# Minibinder mutants against CheW

The target was the chemotaxis protein CheW from Oxalobacteraceae.

Target sequence: MEQHTNEEKSSLSSLVFGLGKEEYAIDILLVQELCGYGKVTQLANTPDYFMGVVNLRGVIVPLIDLRVRFGFASPSYNDSTVVVMLTLSGKTTGIVVDSVADVVTLGDAQIKPSPDMSQSSAAYMRAIAVVEERMIIMLDIAALVNDLCPQQAALLAA

Starting binder: VRRIRFYDISPFKSEEALLRFVYRFLEAFEDRADVEITDRRRGLTFRFGKDFRRFYREFLRLR

All structures and binding changes described here were computed, and none was measured in the laboratory.

## The binder's first helix

For the mutant combining Ser10 to Ala and Ala28 to Leu, the interface was predicted to bind far worse than the starting design. Ser10 had only grazed target Asp79, while Ala28 had rested against target Ile28. The mutant could not be placed reliably on the target, so its contacts offered no explanation.

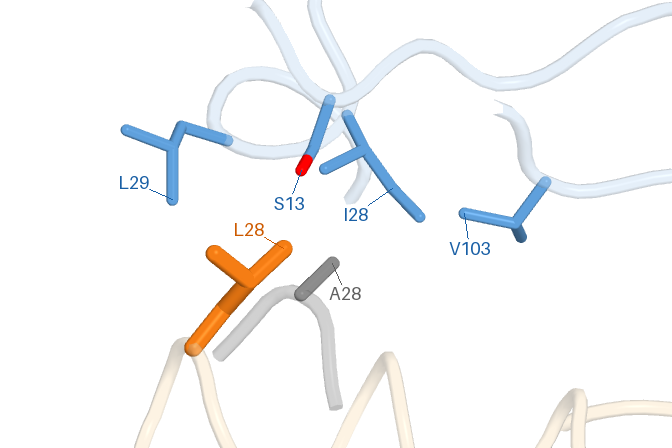
Ala28 to Leu near target Ser13, Ile28, Leu29 and Val103, with the old side chain gray, the new one orange and target residues blue. Throughout, dashed lines are the polar contacts of just the one model drawn; the description keeps to bonds found in a majority of the models.

The predicted effect of Arg24 to Glu on binding was roughly neutral. Arginine had formed a salt bridge with target Asp102 and touched target Val103. Glutamate gave up the bridge but stayed against Val103 and hydrogen-bonded to its backbone, suggesting that the charge pair was dispensable. Arg24 was retained.

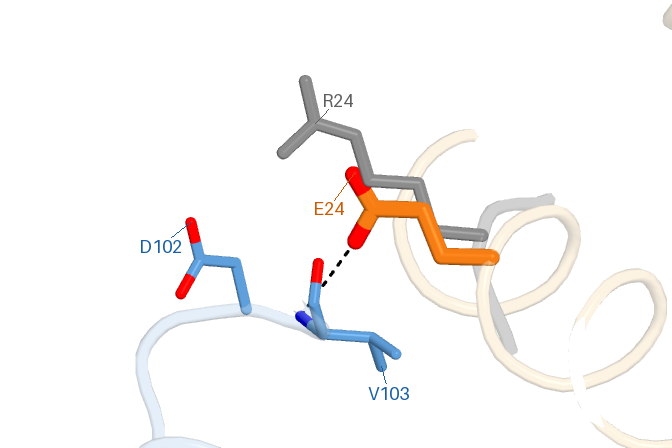
Arg24 to Glu beside target Asp102 and Val103.

The modelled interaction of the Phe25 to Met mutant lost strength against the running best, still the starting design. The phenyl ring had covered target Ile28, Val31 and Val103, whereas methionine reached only Ile28. This hydrophobic patch apparently suited a broad ring better than a slender, flexible chain.

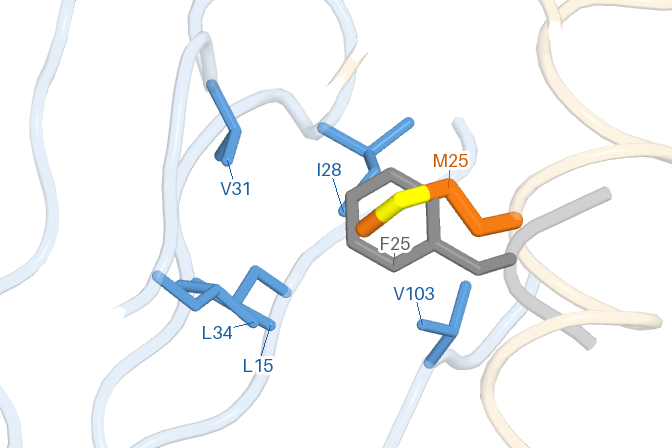
Phe25 to Met among target Leu15, Ile28, Val31, Leu34 and Val103.

## The binder's loop and neighboring positions

Carrying Pro11 to Gln, the binder formed a predicted interaction stronger than that of the running best. Proline had lain against target Ser80. Glutamine kept that contact, extended to target Val100 and hydrogen-bonded to its backbone, a bond that probably helped anchor the loop. The mutation was carried forward.

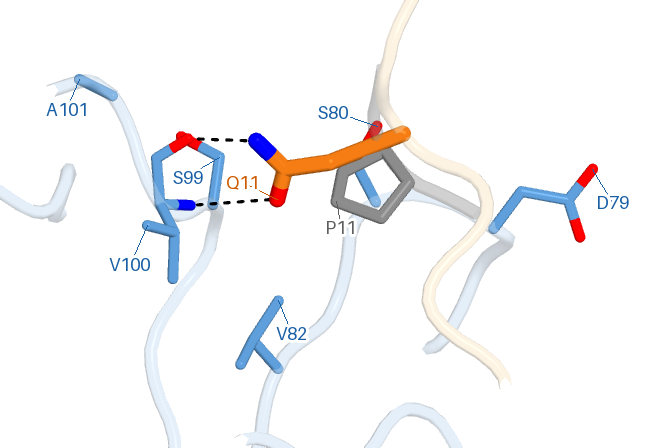
Pro11 to Gln near target Ser80, Ser99 and Val100.

Gln11 to Met with Phe25 to Tyr appeared to hurt predicted binding severely. Methionine abandoned target Ser80 and Val100, including the hydrogen bond, for target Leu34, Cys35 and Val82. Tyrosine bonded to the backbone of target Val31 but, of the ring's hydrophobic partners, kept only Ile28. Backbone bonds from binder Arg5 to target Gln32 and binder Tyr7 to target Gly36 also disappeared, so the disturbance reached the paired strands. Neither mutation could be blamed alone.

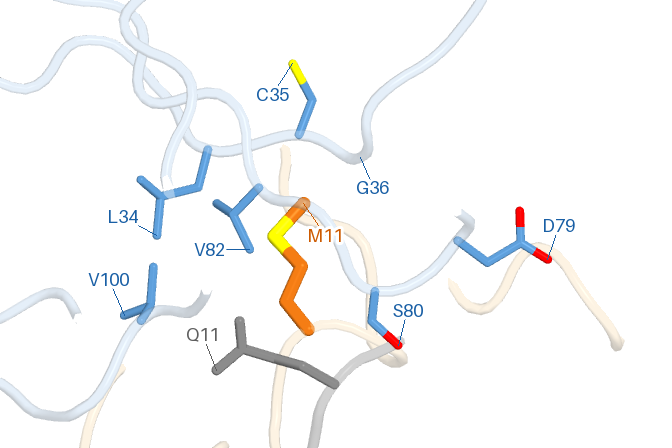
Gln11 to Met near target Leu34, Cys35, Ser80, Val82 and Val100.

For the mutant with Ile9 to Leu and Thr38 to Ile, the computed interface bound better. Leucine met the same target residues as isoleucine, Leu34, Cys35 and Val82, and position 38 had no persistent target contact in either form. Elsewhere, binder Ser10, Phe12 and Phe25 gained contacts with target Asp79, Val100 and Leu15, respectively, while the helix lost some with target Val103 and Ile28. A small shift in seating may have been responsible. Both mutations were kept.

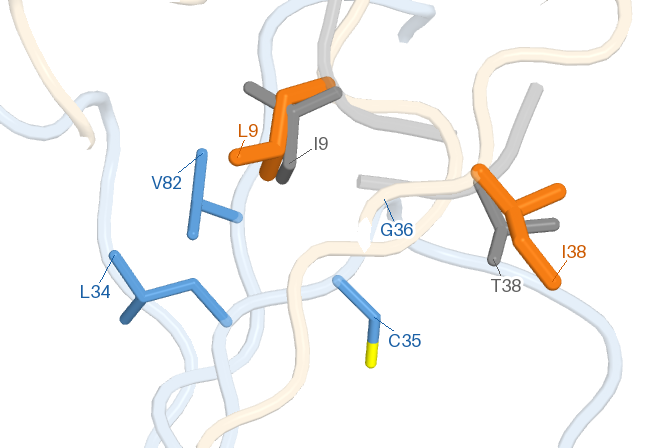
Ile9 to Leu and Thr38 to Ile, with target Leu34, Cys35, Gly36 and Val82.

## The hydrophobic face of the binder's helix

The effect of Gln11 to Ala with Phe25 to Leu on predicted binding was strongly negative, and no reliable bound arrangement emerged. The pair removed both the glutamine that bonded to target Val100 and the ring that now spanned target Leu15, Ile28, Val31, Leu34 and Val103. The smaller side chains may have left both sites underfilled.

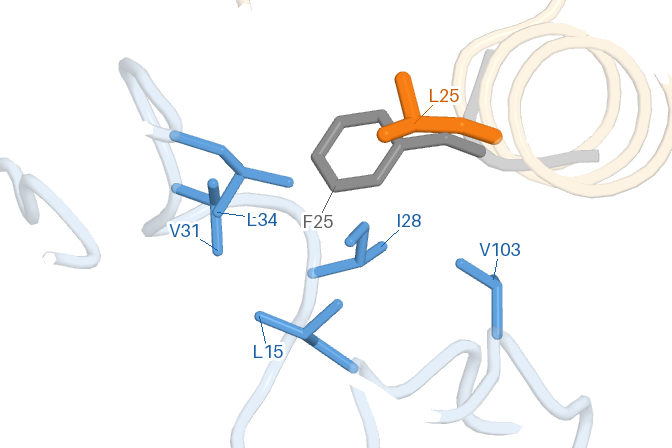
Phe25 to Leu among target Leu15, Ile28, Val31, Leu34 and Val103.

The interaction of the Phe21 to Tyr mutant was computed to lose strength against the running best. Phenylalanine had contacted target Leu15, Leu34, Val100 and Asp102. Tyrosine left both leucines, lay against target Val100, Ala101 and Val103, and hydrogen-bonded to the Ala101 backbone. Binder Arg41 also lost a salt bridge with target Asp79. The new bond apparently did not repay the lost hydrophobic packing.

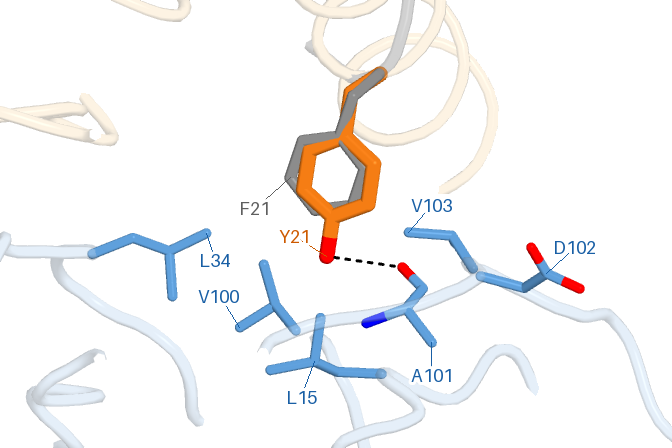
Phe21 to Tyr near target Leu15, Leu34, Val100, Ala101 and Val103.

## The binder's edge strand and second helix

With Tyr7 to Val and Ser10 to Lys, the binder's predicted interaction was stronger than that of the running best. Valine preserved the backbone bonds to target Leu34 and Gly36 and the contacts with target Glu33 and Cys35. Lysine, like serine, touched target Asp79. The helix regained contacts with target Val103 and Ile28, although binder Phe12 and Phe25 lost some. Valine's preference for strands or lysine's charge near an aspartate could have helped, though no salt bridge was seen at Lys10. Both mutations were carried forward.

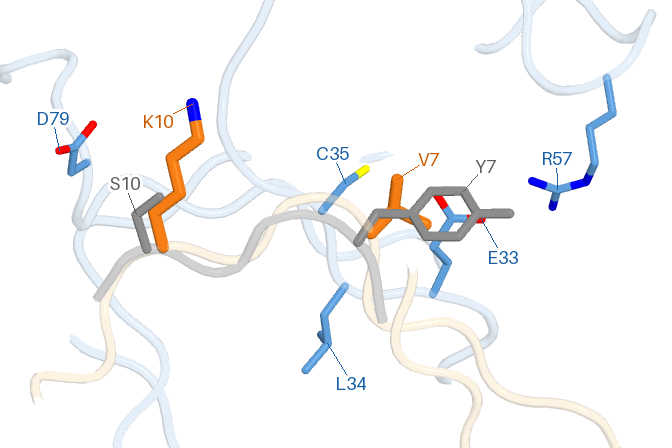
Tyr7 to Val and Ser10 to Lys, with target Glu33, Leu34, Cys35 and Asp79.

Asp51 to Glu seemed neutral for predicted binding and was not adopted. This position in the second helix preserved its charge and made no lasting target contact before or after.

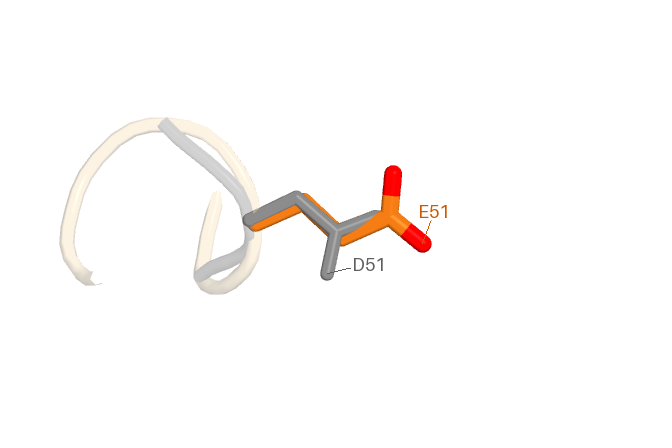
Asp51 to Glu, with no target residue close enough to be drawn.

## The margins of the interface

For the mutant pairing Phe12 to Leu with Ala28 to Trp, the modelled interface bound far worse. Position 12 lost its faint contact with target Val100. Tryptophan left target Ile28 for contacts and hydrogen bonds with target Ser13 and Thr105. Binder Phe21 meanwhile lost target Leu15 and Val103, and binder Arg24 lost Val103, suggesting that the bulky indole may have displaced the helix.

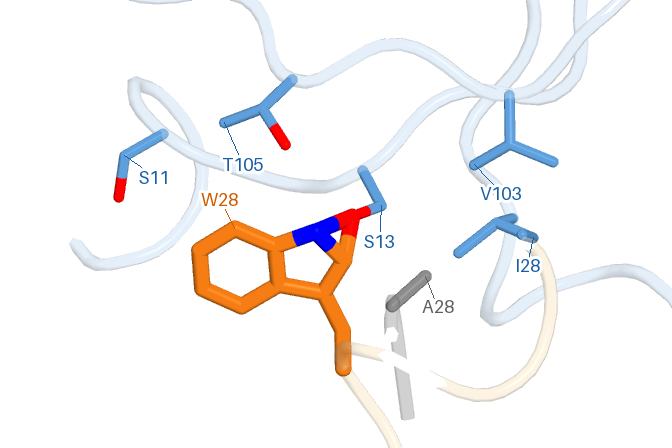
Ala28 to Trp near target Ser13, Ile28, Val103 and Thr105.

The computed effect of Arg5 to Lys with Arg24 to Lys was about neutral, and neither was kept. Lys5 maintained the backbone bonds to target Gln32 and Leu34 and the contacts with target Glu33 and the like-charged Arg57. Lys24 preserved the salt bridge to target Asp102 and the contact with target Val103. Either long, basic side chain appeared adequate.

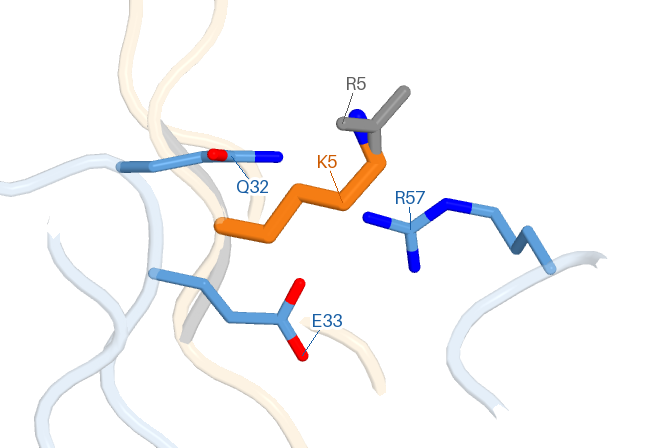
Arg5 to Lys beside target Gln32, Glu33 and Arg57.

The mutant with Lys13 to Ser and Lys50 to Glu lost predicted strength against the running best. Neither position held a steady target contact in either form. Binder Gln11 lost target Ser99 and binder Phe21 lost target Val103, but binder Phe12 and Phe25 gained contacts, leaving the decline without a clear explanation.

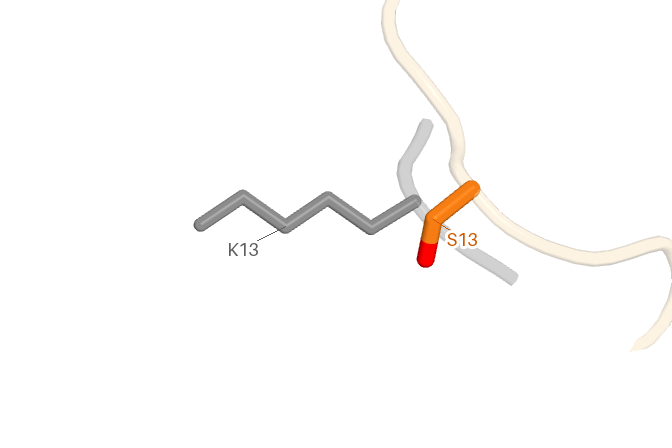
Lys13 to Ser, with no target residue near enough to be shown.

Carrying Gln11 to Asp and Ala28 to Leu, the binder was predicted to interact far more weakly than the running best. Aspartate kept the bond to the target Val100 backbone but traded packing against target Ser80 and Val100 for Val82. Leucine reached beyond target Ile28 to Ser13 and Val103, while binder Phe21, Arg24 and Phe25 each lost a contact. Crowding at position 28 would fit the earlier leucine and tryptophan mutants, though all carried a second mutation.

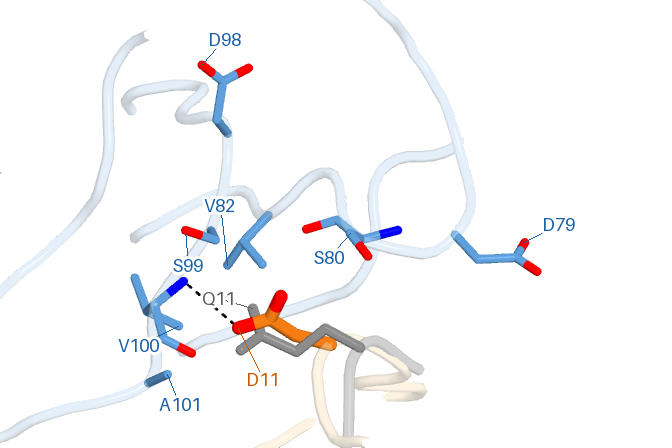
Gln11 to Asp near target Ser80, Val82, Ser99 and Val100.

## The strand pairing and adjacent packing

Arg3 to Ile with Arg5 to Ile seemed to hurt predicted binding. Position 3 only brushed target Gln32 either way. Ile5 kept the backbone bonds and the contact with target Glu33 but no longer reached target Arg57. Relieving that like-charge pairing brought no net benefit, perhaps because positive charge near Glu33 was useful.

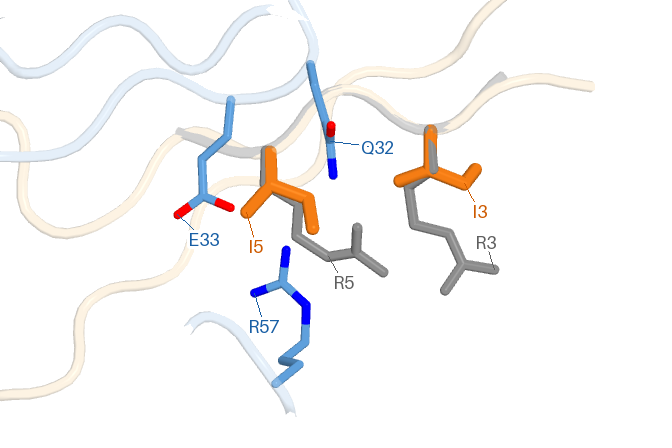
Arg3 to Ile and Arg5 to Ile, with target Gln32, Glu33 and Arg57.

For the mutant with Leu9 to Ile and Val22 to Thr, the computed interface bound much as before. Isoleucine added target Cys35 to leucine's contacts with target Leu34 and Val82, and position 22 had no stable target contact. Either branched hydrophobic residue seemed to suit position 9, and the running best was unchanged.

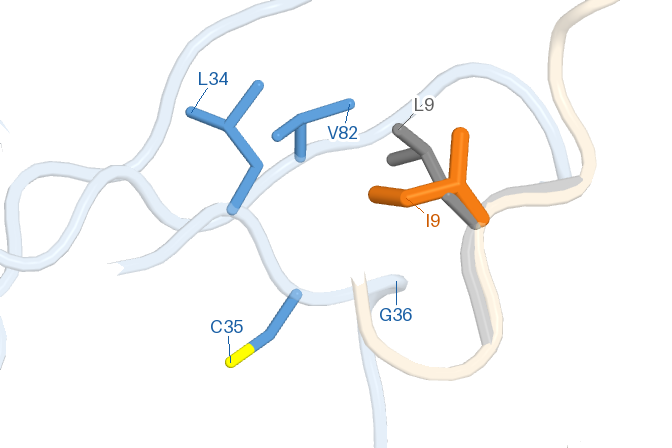
Leu9 to Ile near target Leu34, Cys35, Gly36 and Val82.

The predicted effect of Tyr23 to Phe was essentially neutral, and it was not adopted. Neither ring engaged the target consistently, and binder Gln11 lost its contact with target Ser99 at no evident cost.

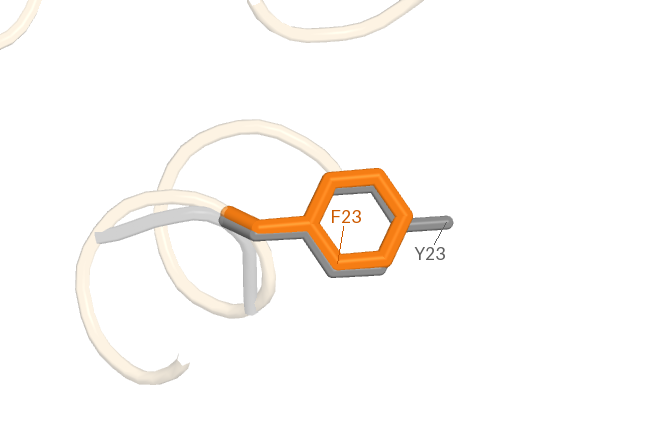
Tyr23 to Phe, with no target residue within drawing distance.

The modelled interaction of the mutant with Arg5 to Gln and Ala28 to Ser weakened against the running best. Glutamine hydrogen-bonded to target Arg57 but lost the backbone bond to target Gln32. Serine stayed against target Ile28 and added a bond to target Ser13. Looser strand pairing may have outweighed the new polar contacts.

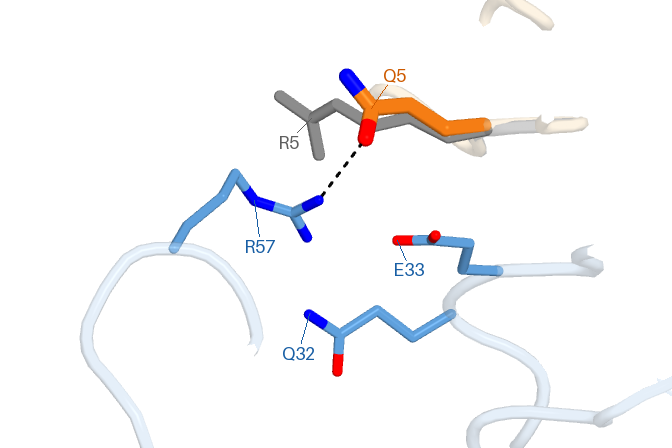
Arg5 to Gln beside target Gln32, Glu33 and Arg57.

With Gln11 to Pro and Phe21 to Trp, the predicted interaction was weaker than that of the running best. Proline lost the bond to target Val100 and merely skimmed target Asp79 and Ser80. Tryptophan kept all of phenylalanine's partners and added target Ala101. Because glutamine had earlier outperformed proline, the reversion was a plausible cause, leaving tryptophan's own effect uncertain.

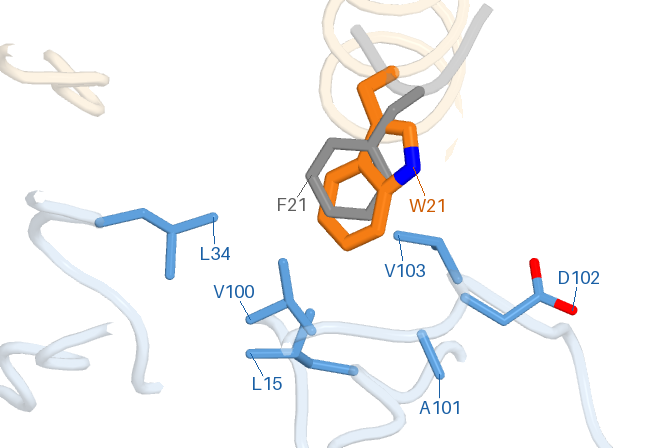
Phe21 to Trp among target Leu15, Leu34, Val100, Ala101, Asp102 and Val103.

## The overall interface

The best design carried Tyr7 to Val, Ile9 to Leu, Ser10 to Lys, Pro11 to Gln and Thr38 to Ile. It was predicted to bind far better than the starting design, with a confidently modelled interface.

Final binder: VRRIRFVDLKQFKSEEALLRFVYRFLEAFEDRADVEIIDRRRGLTFRFGKDFRRFYREFLRLR

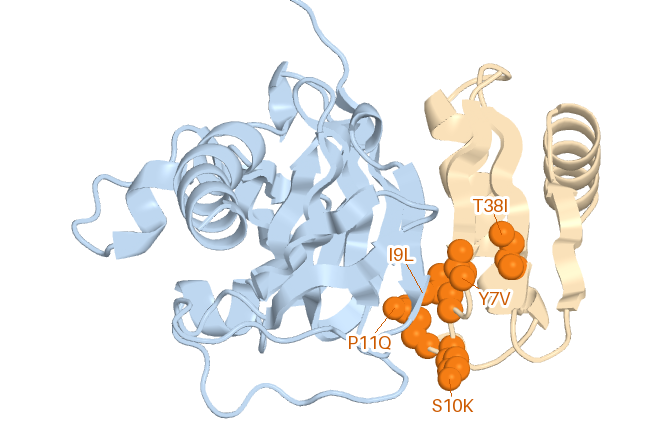
The final complex, with the target pale blue, the binder pale orange and side chains differing from the start as orange spheres.

The predictions favored a binder strand paired through its backbone with target Gln32, Leu34 and Gly36, with arginine or lysine at position 5 and valine acceptable at 7. In the loop, they favored leucine or isoleucine at 9 against target Leu34 and Val82, and glutamine at 11 bonding to the target Val100 backbone. Lys10, beside target Asp79, and Ile38 were supported only as parts of pairs.

On the helix, the predictions favored phenylalanine at 21 and 25, covering the hydrophobic surface of target Leu15, Ile28, Val31, Leu34, Val100 and Val103. Alanine at 28 and the untested Phe29 lay against target Ile28, while position 24 tolerated either charge. The models argued against tyrosine at 21 and methionine at 25. With less certainty, since these changes came in pairs, they also disfavored enlarging Ala28, replacing Gln11, placing leucine or tyrosine at 25, and removing the positive charge at 5.